Design review of a minibinder against a bacterial YdhG-like domain-containing protein

The binder covers a surface of strands and adjoining loops on a bacterial YdhG-like domain-containing protein. It is a helical minibinder of 79 residues that meets this surface mainly through its second and third helices. All structures and effects on binding described here come from computation, not experiment.

Target sequence: MSLTTVDQYLETCPQERLPILNQVRQTIKEALPDAEECIKYGIPTYYQQQNLVHFSNAKTHLGFYPTPEGIIHFAKQFSPYKTSKGAVQFPFNQEIPYDLIREVSLWRLTEVKKGL

Starting binder: SSEEEVERLLDLLPELARRLKAARGDKEEAERIKARYDETVRRLKELVEHPDFVAIVIYSKSESELKRAILEKFREKQQ

Here is the predicted structure of the unmutated complex.
Amino acid sequence: MSLTTVDQYLETCPQERLPILNQVRQTIKEALPDAEECIKYGIPTYYQQQNLVHFSNAKTHLGFYPTPEGIIHFAKQFSPYKTSKGAVQFPFNQEIPYDLIREVSLWRLTEVKKGL
Amino acid sequence: SSEEEVERLLDLLPELARRLKAARGDKEEAERIKARYDETVRRLKELVEHPDFVAIVIYSKSESELKRAILEKFREKQQ
């Protein structure tokens, strides 16, 4: 069964997770009002000219995917969190850094527009 | 084995991606291929169970890098 919308994705998530996930979704949509919200790689994706950011509901953390360049650019702000090439983990047992998610999302759009 | 299934699914992903590109003139076929691609990713995620999985799928530069990186993470979980 294929997921085609972020609404459908959220329907597969535990009900207790939905307040956080909806707030993440809203934060990104506010930062990127013209981006297409879709599913790619099985996860919520925000696209404008290129994929800007993704997020995922993992078992114990929110996965956030600002690209490898975004991980490097925001390394200082991401230092409290586990990172890998292209991803940062925001544990659900801590406050989700919504302002940081907003800032990174806006930065991605600025970078994509510069690359044109 | 589960590793054999992981390898099979990792070989399938780039094939589906190429077929999806080739199907851009056929909306119905493209939707079927995309559904198959997304399901393949979902199954791999369940089998590999590694927090780096999605980033590796999204950001790997080549088919061989994707396969090597995912198998490495899968084997780490199996220890």
């Amino acid at each position: 069964m294929s997921l085609t919308t972020v609404d459908q994705y959220l329907e597969t998530c535990p009900q207790e997770r939905l307040p956080i996930l909806n707030q993440v979704r809203q934060t990104i949509k506010e930062a990127l009002p013209d981006a297409e919200e879709c599913i790619k790689y099985g996860i919520p994706t925000y696209y404008q000219q290129q994929n800007l950011v993704h997020f995922s509901n993992a078992k114990t953390h929110l996965g956030f995917y600002p690209t490898p360049e975004g991980i490097i650019h925001f390394a200082k702000q991401f230092s409290p969190y586990k990172t890998s090439k292209g991803a940062v983990q925001f544990p659900f047992n801590q406050e989700i850094p919504y302002d940081l998610i907003r800032e990174v999302s806006l930065w991605r759009l600025t970078e994509v527009k510069k690359g044109l | 084995s589960s590793e054999e299934e992981v390898e099979r699914l990792l070989d399938l992903l780039p094939e589906l991606a190429r077929r999806l590109k080739a199907a851009r003139g056929d909306k119905e076929e493209a939707e079927r291929i995309k559904a198959r691609y997304d399901e393949t990713v979902r199954r791999l995620k369940e089998l590999v169970e590694h927090p780096d999985f999605v980033a590796i799928v999204i950001y790997s530069k080549s088919e061989s890098e994707l396969k090597r990186a995912i198998l490495e993470k899968f084997r780490e979980k199996q220890q």

At the start, binder V41, V57 and I58 surround target Y41, while binder V54, A55 and I58 meet target Y65. Binder K34, D52 and Y59 supply hydrogen bonds. Each step modifies the baseline, the best design so far, and is compared with it. Changes are always in the binder.

Step 1. The changes are E to R at position 7, without steady target contact in helix 1, and D to E at position 38, which grazes target S2, L3, Y41 and G42 from helix 2. The design ranks higher and becomes the baseline. E38 rests against target K40 and hydrogen-bonds to the Y41 and G42 backbone. Its longer reach may help, though neither change is tested alone here.

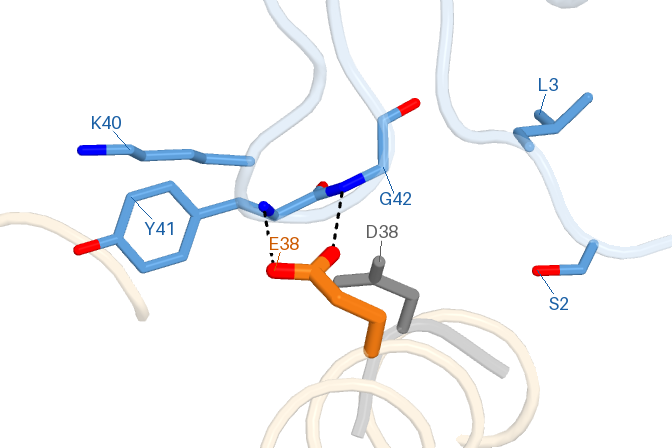
D to E at position 38 beside target S2, L3 and K40 to G42, with the old side chain gray, the new one orange and target residues blue. Each close-up shows one of several predicted models, with close polar atoms joined by dashes; some don't hold up in repeat predictions, and the text doesn't count them.

Step 2. E to A at position 38 replaces that backbone partner, and V to G at position 41 replaces a neighbor of target Y41. The pair is predicted to diminish binding and is dropped. Neither small residue keeps a steady contact, so lost hydrogen bonds and lost packing may both contribute.

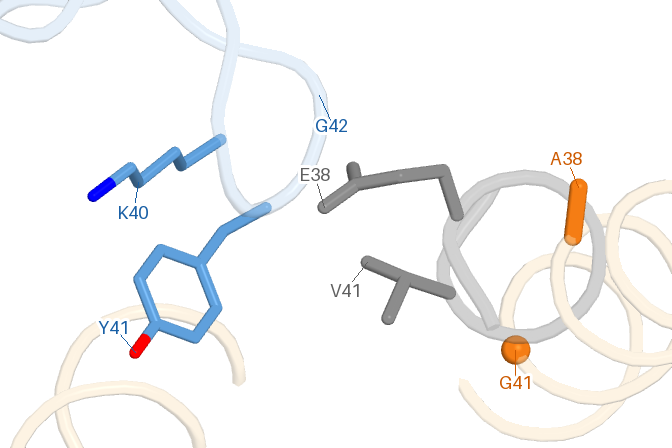
E to A at position 38 and V to G at position 41, with target K40, Y41 and G42.

Step 3. Helix 3 takes V to L at position 54, which touches target I43 and Y65, and I to G at position 58, which touches target Y41 and H54. This ranks far worse, and the baseline stands. No reliable binding pose emerges. Glycine plausibly removes central packing and weakens the helix, but its share is unresolved.

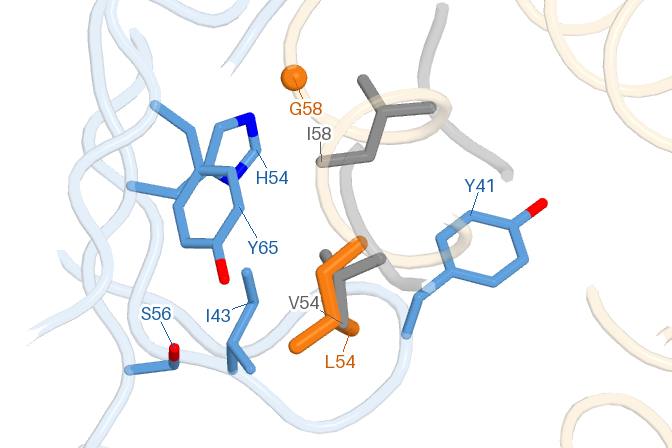
V to L at position 54 and I to G at position 58, with target Y41, I43, H54 and Y65.

Step 4. E to D at position 38 shortens the side chain bonded to the target backbone, and A to S at position 55 adds a hydroxyl beside target Y65. The result ranks lower and is set aside. S55 still meets Y65, but D38 only brushes target S2, and binder V41 loses target Y41. A looser helix 2 may be responsible.

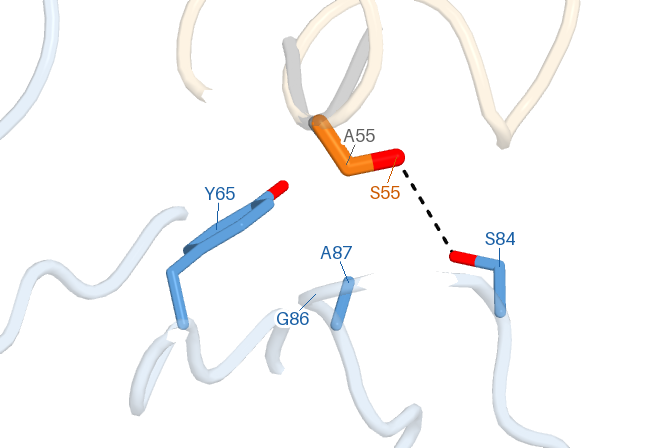
A to S at position 55, with target Y65, S84, G86 and A87.

Step 5. P to F at position 51 alters a loop residue skimming target H61, Y65 and Q89, while E to R at position 65 alters helix 4's salt bridge to target K85. The variant ranks far lower and is discarded. Its placement is uncertain; added bulk, lost loop rigidity or repulsion from the lysine could each contribute.

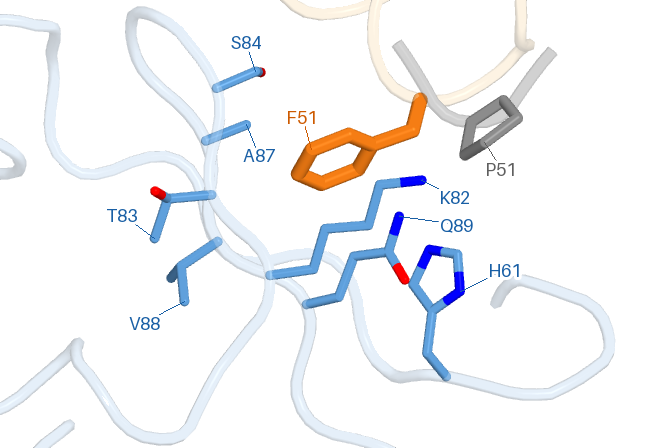
P to F at position 51, with target H61, K82, S84 and Q89.

Step 6. E to Q at position 49 neutralizes a loop residue with no steady target contact. It ranks better and is kept. Q49 makes no steady contact either, so the contacts do not explain the gain.

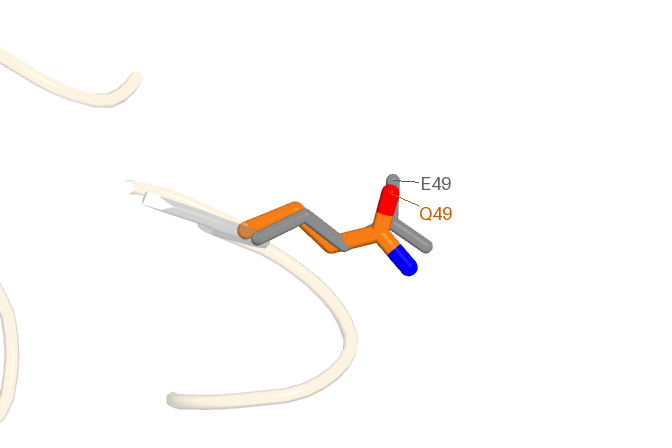
E to Q at position 49, with no target residue near enough to draw.

Step 7. E to D at position 38, the backbone partner, now accompanies V to F at position 54, beside target Y65. Together they are predicted to boost binding, and both carry forward. D38 keeps only light contacts, while F54 spreads over target I43, S56 and Y65, and binder D52 regains a hydrogen bond to target S84. The ring's broader packing is the likelier benefit.

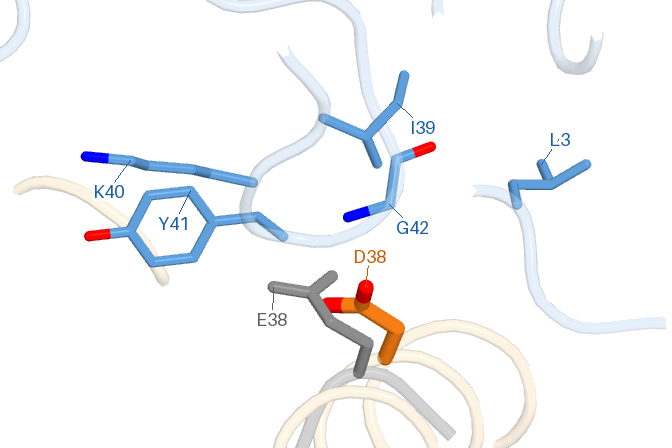
E to D at position 38, with target L3 and I39 to G42.

Step 8. D to T at position 38, lightly touching target L3 and I39 to G42, joins F to L at position 54, on target I43, S56 and Y65. The design ranks worse, so neither stays. T38 only grazes target L3 and G42, and L54 misses S56, suggesting that leucine fills this patch less fully.

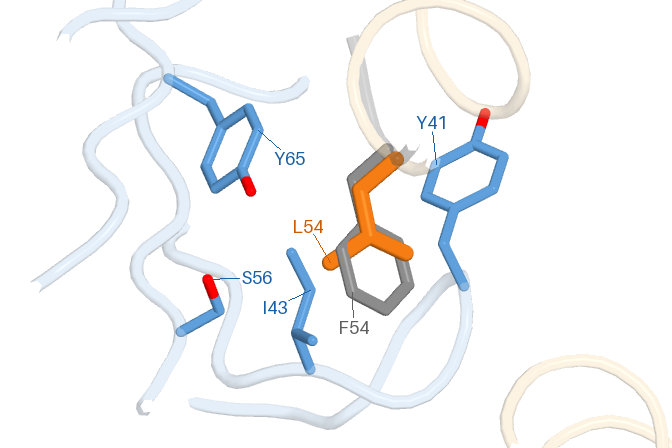
F to L at position 54, with target Y41, I43, S56 and Y65.

Step 9. D to S at position 38, loosely against the same stretch, comes with D to E at position 52, which hydrogen-bonds to target S84. This ranks lower, leaving the baseline in place. S38 bonds to the backbone of target G42, but E52 merely leans on S84. Glutamate may be too long to preserve that hydrogen bond.

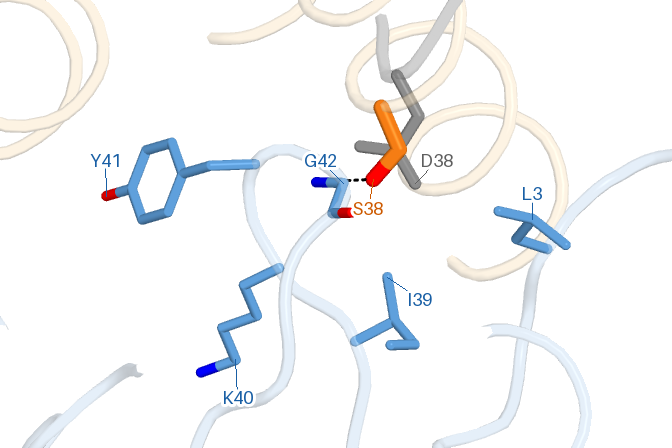
D to S at position 38, with target L3 and I39 to G42.

Step 10. F to H at position 54 exchanges the ring lying on target I43, S56 and Y65. The change is predicted to diminish binding, and phenylalanine stays. Histidine retains I43 and Y65 and adds a hydrogen bond to the backbone of target Y41, but loses S56. Broad nonpolar coverage appears to be worth more here than the extra bond.

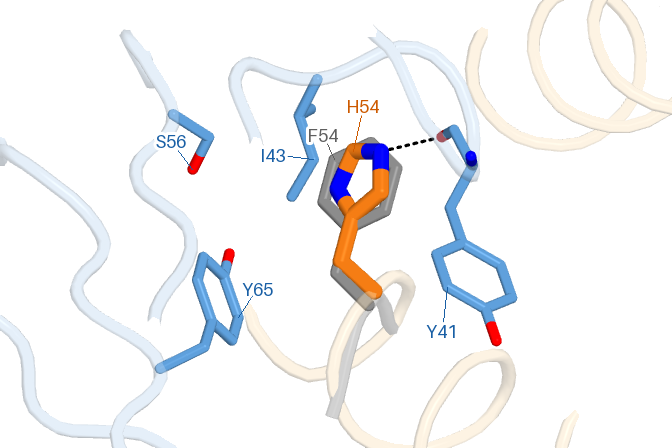
F to H at position 54, with target Y41, I43, S56 and Y65.

Step 11. Y to Q at position 37 and I to R at position 58 alter neighbors of target Y41, and D to I at position 52 alters the partner of target S84. With them comes Y to F at position 59, which bonds to the backbone of target Y65 and T67. The set ranks far worse and is dropped. With no dependable pose, lost hydrogen-bonding groups and a charge amid aromatic packing are only candidate causes.

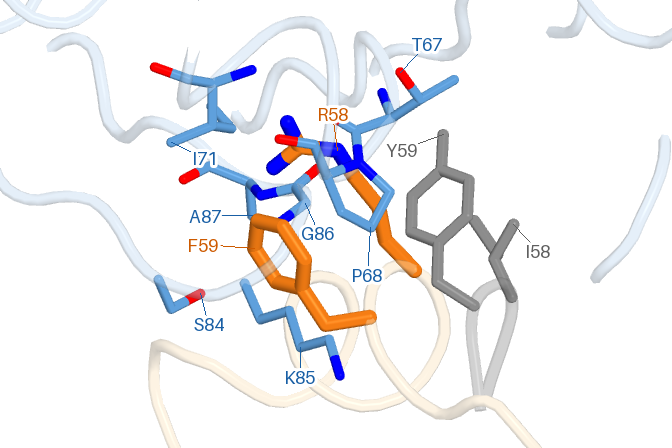
Y to F at position 59 and I to R at position 58, laid onto the earlier design's pose, with target T67, P68, S84 and G86.

Step 12. R to M at position 42 and K to A at position 45 remove two helix 2 charges, neither in steady contact with the target. The pair ranks higher and enters the baseline. M42 settles against target G42, binder D38 bonds to the backbone of target Y41, and binder A55 reaches target G86. Closer packing may outweigh the loss of binder E65's salt bridge.

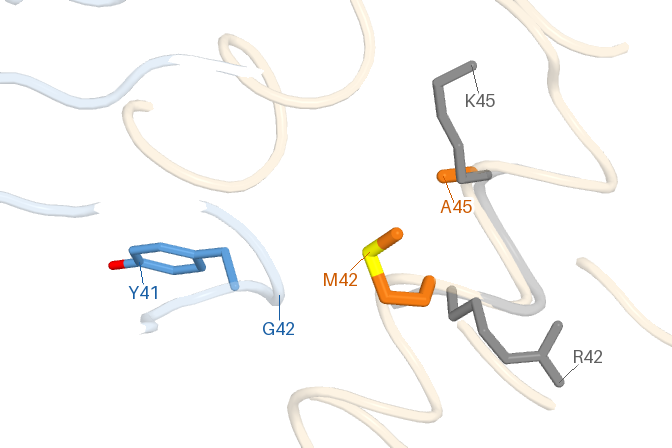
R to M at position 42 and K to A at position 45, with target Y41 and G42.

Step 13. D to G at position 38, against target Y41 and G42, is paired with P to E at position 51, against target Q89. The variant ranks far lower and is not kept. E51 gains a salt bridge to target K82 and a hydrogen bond to Q89, but G38 hardly touches the target, and binder K34 and A55 lose contacts. Greater flexibility at either changed site may unsettle the interface.

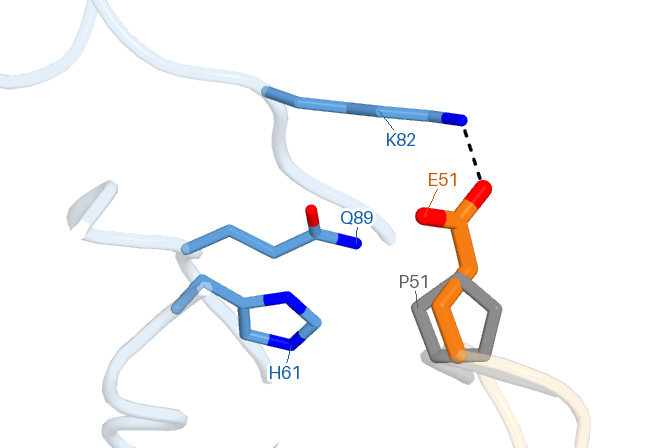
P to E at position 51, with target H61, K82 and Q89.

Step 14. E to R at position 15, L to R at position 20 and E to G at position 46 affect residues without steady target contacts; A to L at position 35 affects one grazing target S2. The combination ranks better, and all four are retained. L35 now packs against S2, and binder E39 hydrogen-bonds to it. This extended edge may help, as may the shift in charge.

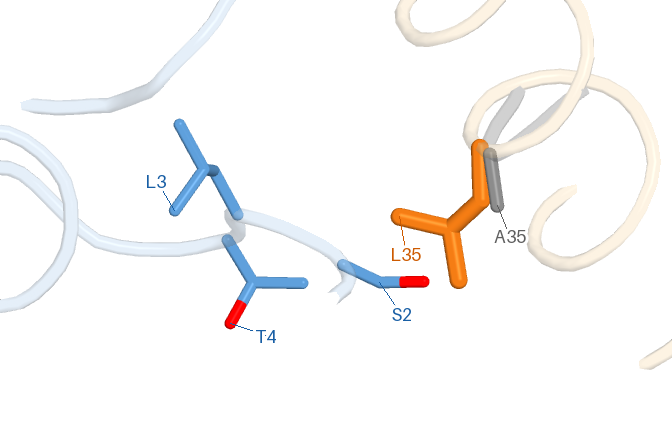
A to L at position 35, with target S2, L3 and T4.

Step 15. V to M at position 57 and I to W at position 58 enlarge two neighbors of target Y41, the latter also touching target H54. They are predicted to diminish binding greatly, and the baseline holds. Those contacts persist and W58 adds target K40, while binder D38 loses target G42. Crowding is possible, though the contacts hardly explain so large a drop.

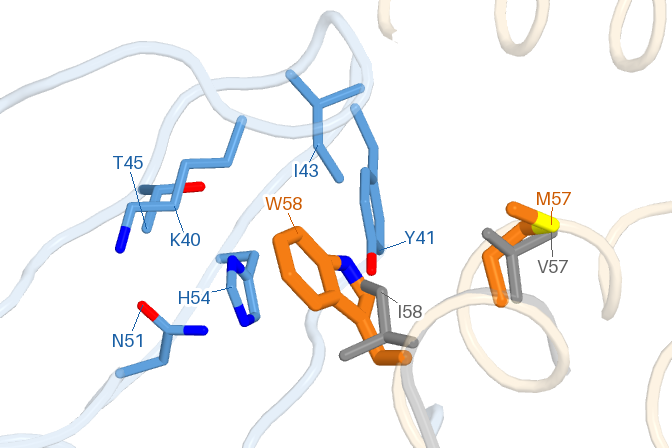
I to W at position 58 and V to M at position 57, with target K40, Y41, I43 and H54.

Step 16. D to E at position 38 alone lengthens the residue lying against target Y41 and G42. It ranks worse, so aspartate remains. E38 bonds to the backbone of both and touches target K40, but binder Y37 loses target Y41 and binder A55 loses target G86. Given steps 1 and 4, the preferred length probably depends on the surrounding residues.

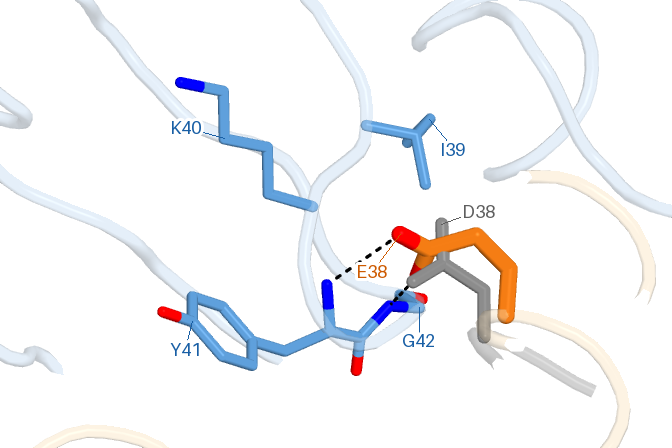
D to E at position 38, with target I39, K40, Y41 and G42.

The best design comes from step 14. It ranks far higher than the start and has a confidently predicted interface.

Final binder: SSEEEVRRLLDLLPRLARRRKAARGDKEEAERIKLRYDETVMRLAGLVQHPDFFAIVIYSKSESELKRAILEKFREKQQ

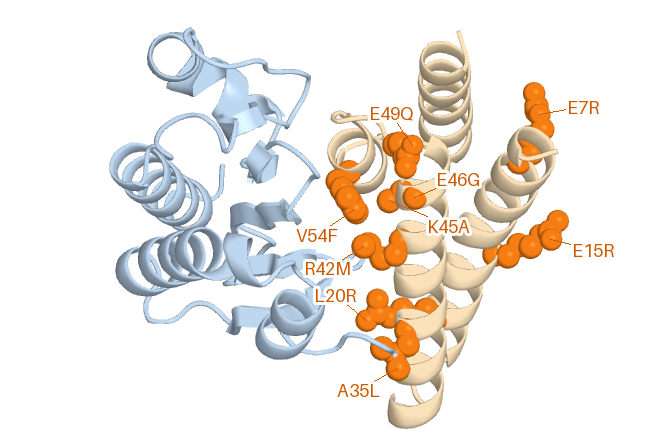
The final complex, with the target pale blue, the binder pale orange and side chains that differ from the start as orange spheres.

The predictions favor nonpolar packing around target Y41 and Y65, bordered by hydrogen bonds. Binder Y37, V41, V57 and I58 enclose the first tyrosine, and F54 and small A55 cover the second, with phenylalanine preferred to histidine and probably to leucine. Binder position 38 favors an acidic side chain facing the target backbone, aspartate in the final setting. The best design also keeps hydrogen bonds from binder K34, D52 and Y59, proline at 51, and nonpolar L35 and M42 at the edge, though none is tested alone. On the evidence of combined changes, the predictions disfavor glycine at binder positions 38, 41 and 58, extra bulk at 57 and 58, and gaining new polar contacts at the expense of existing packing.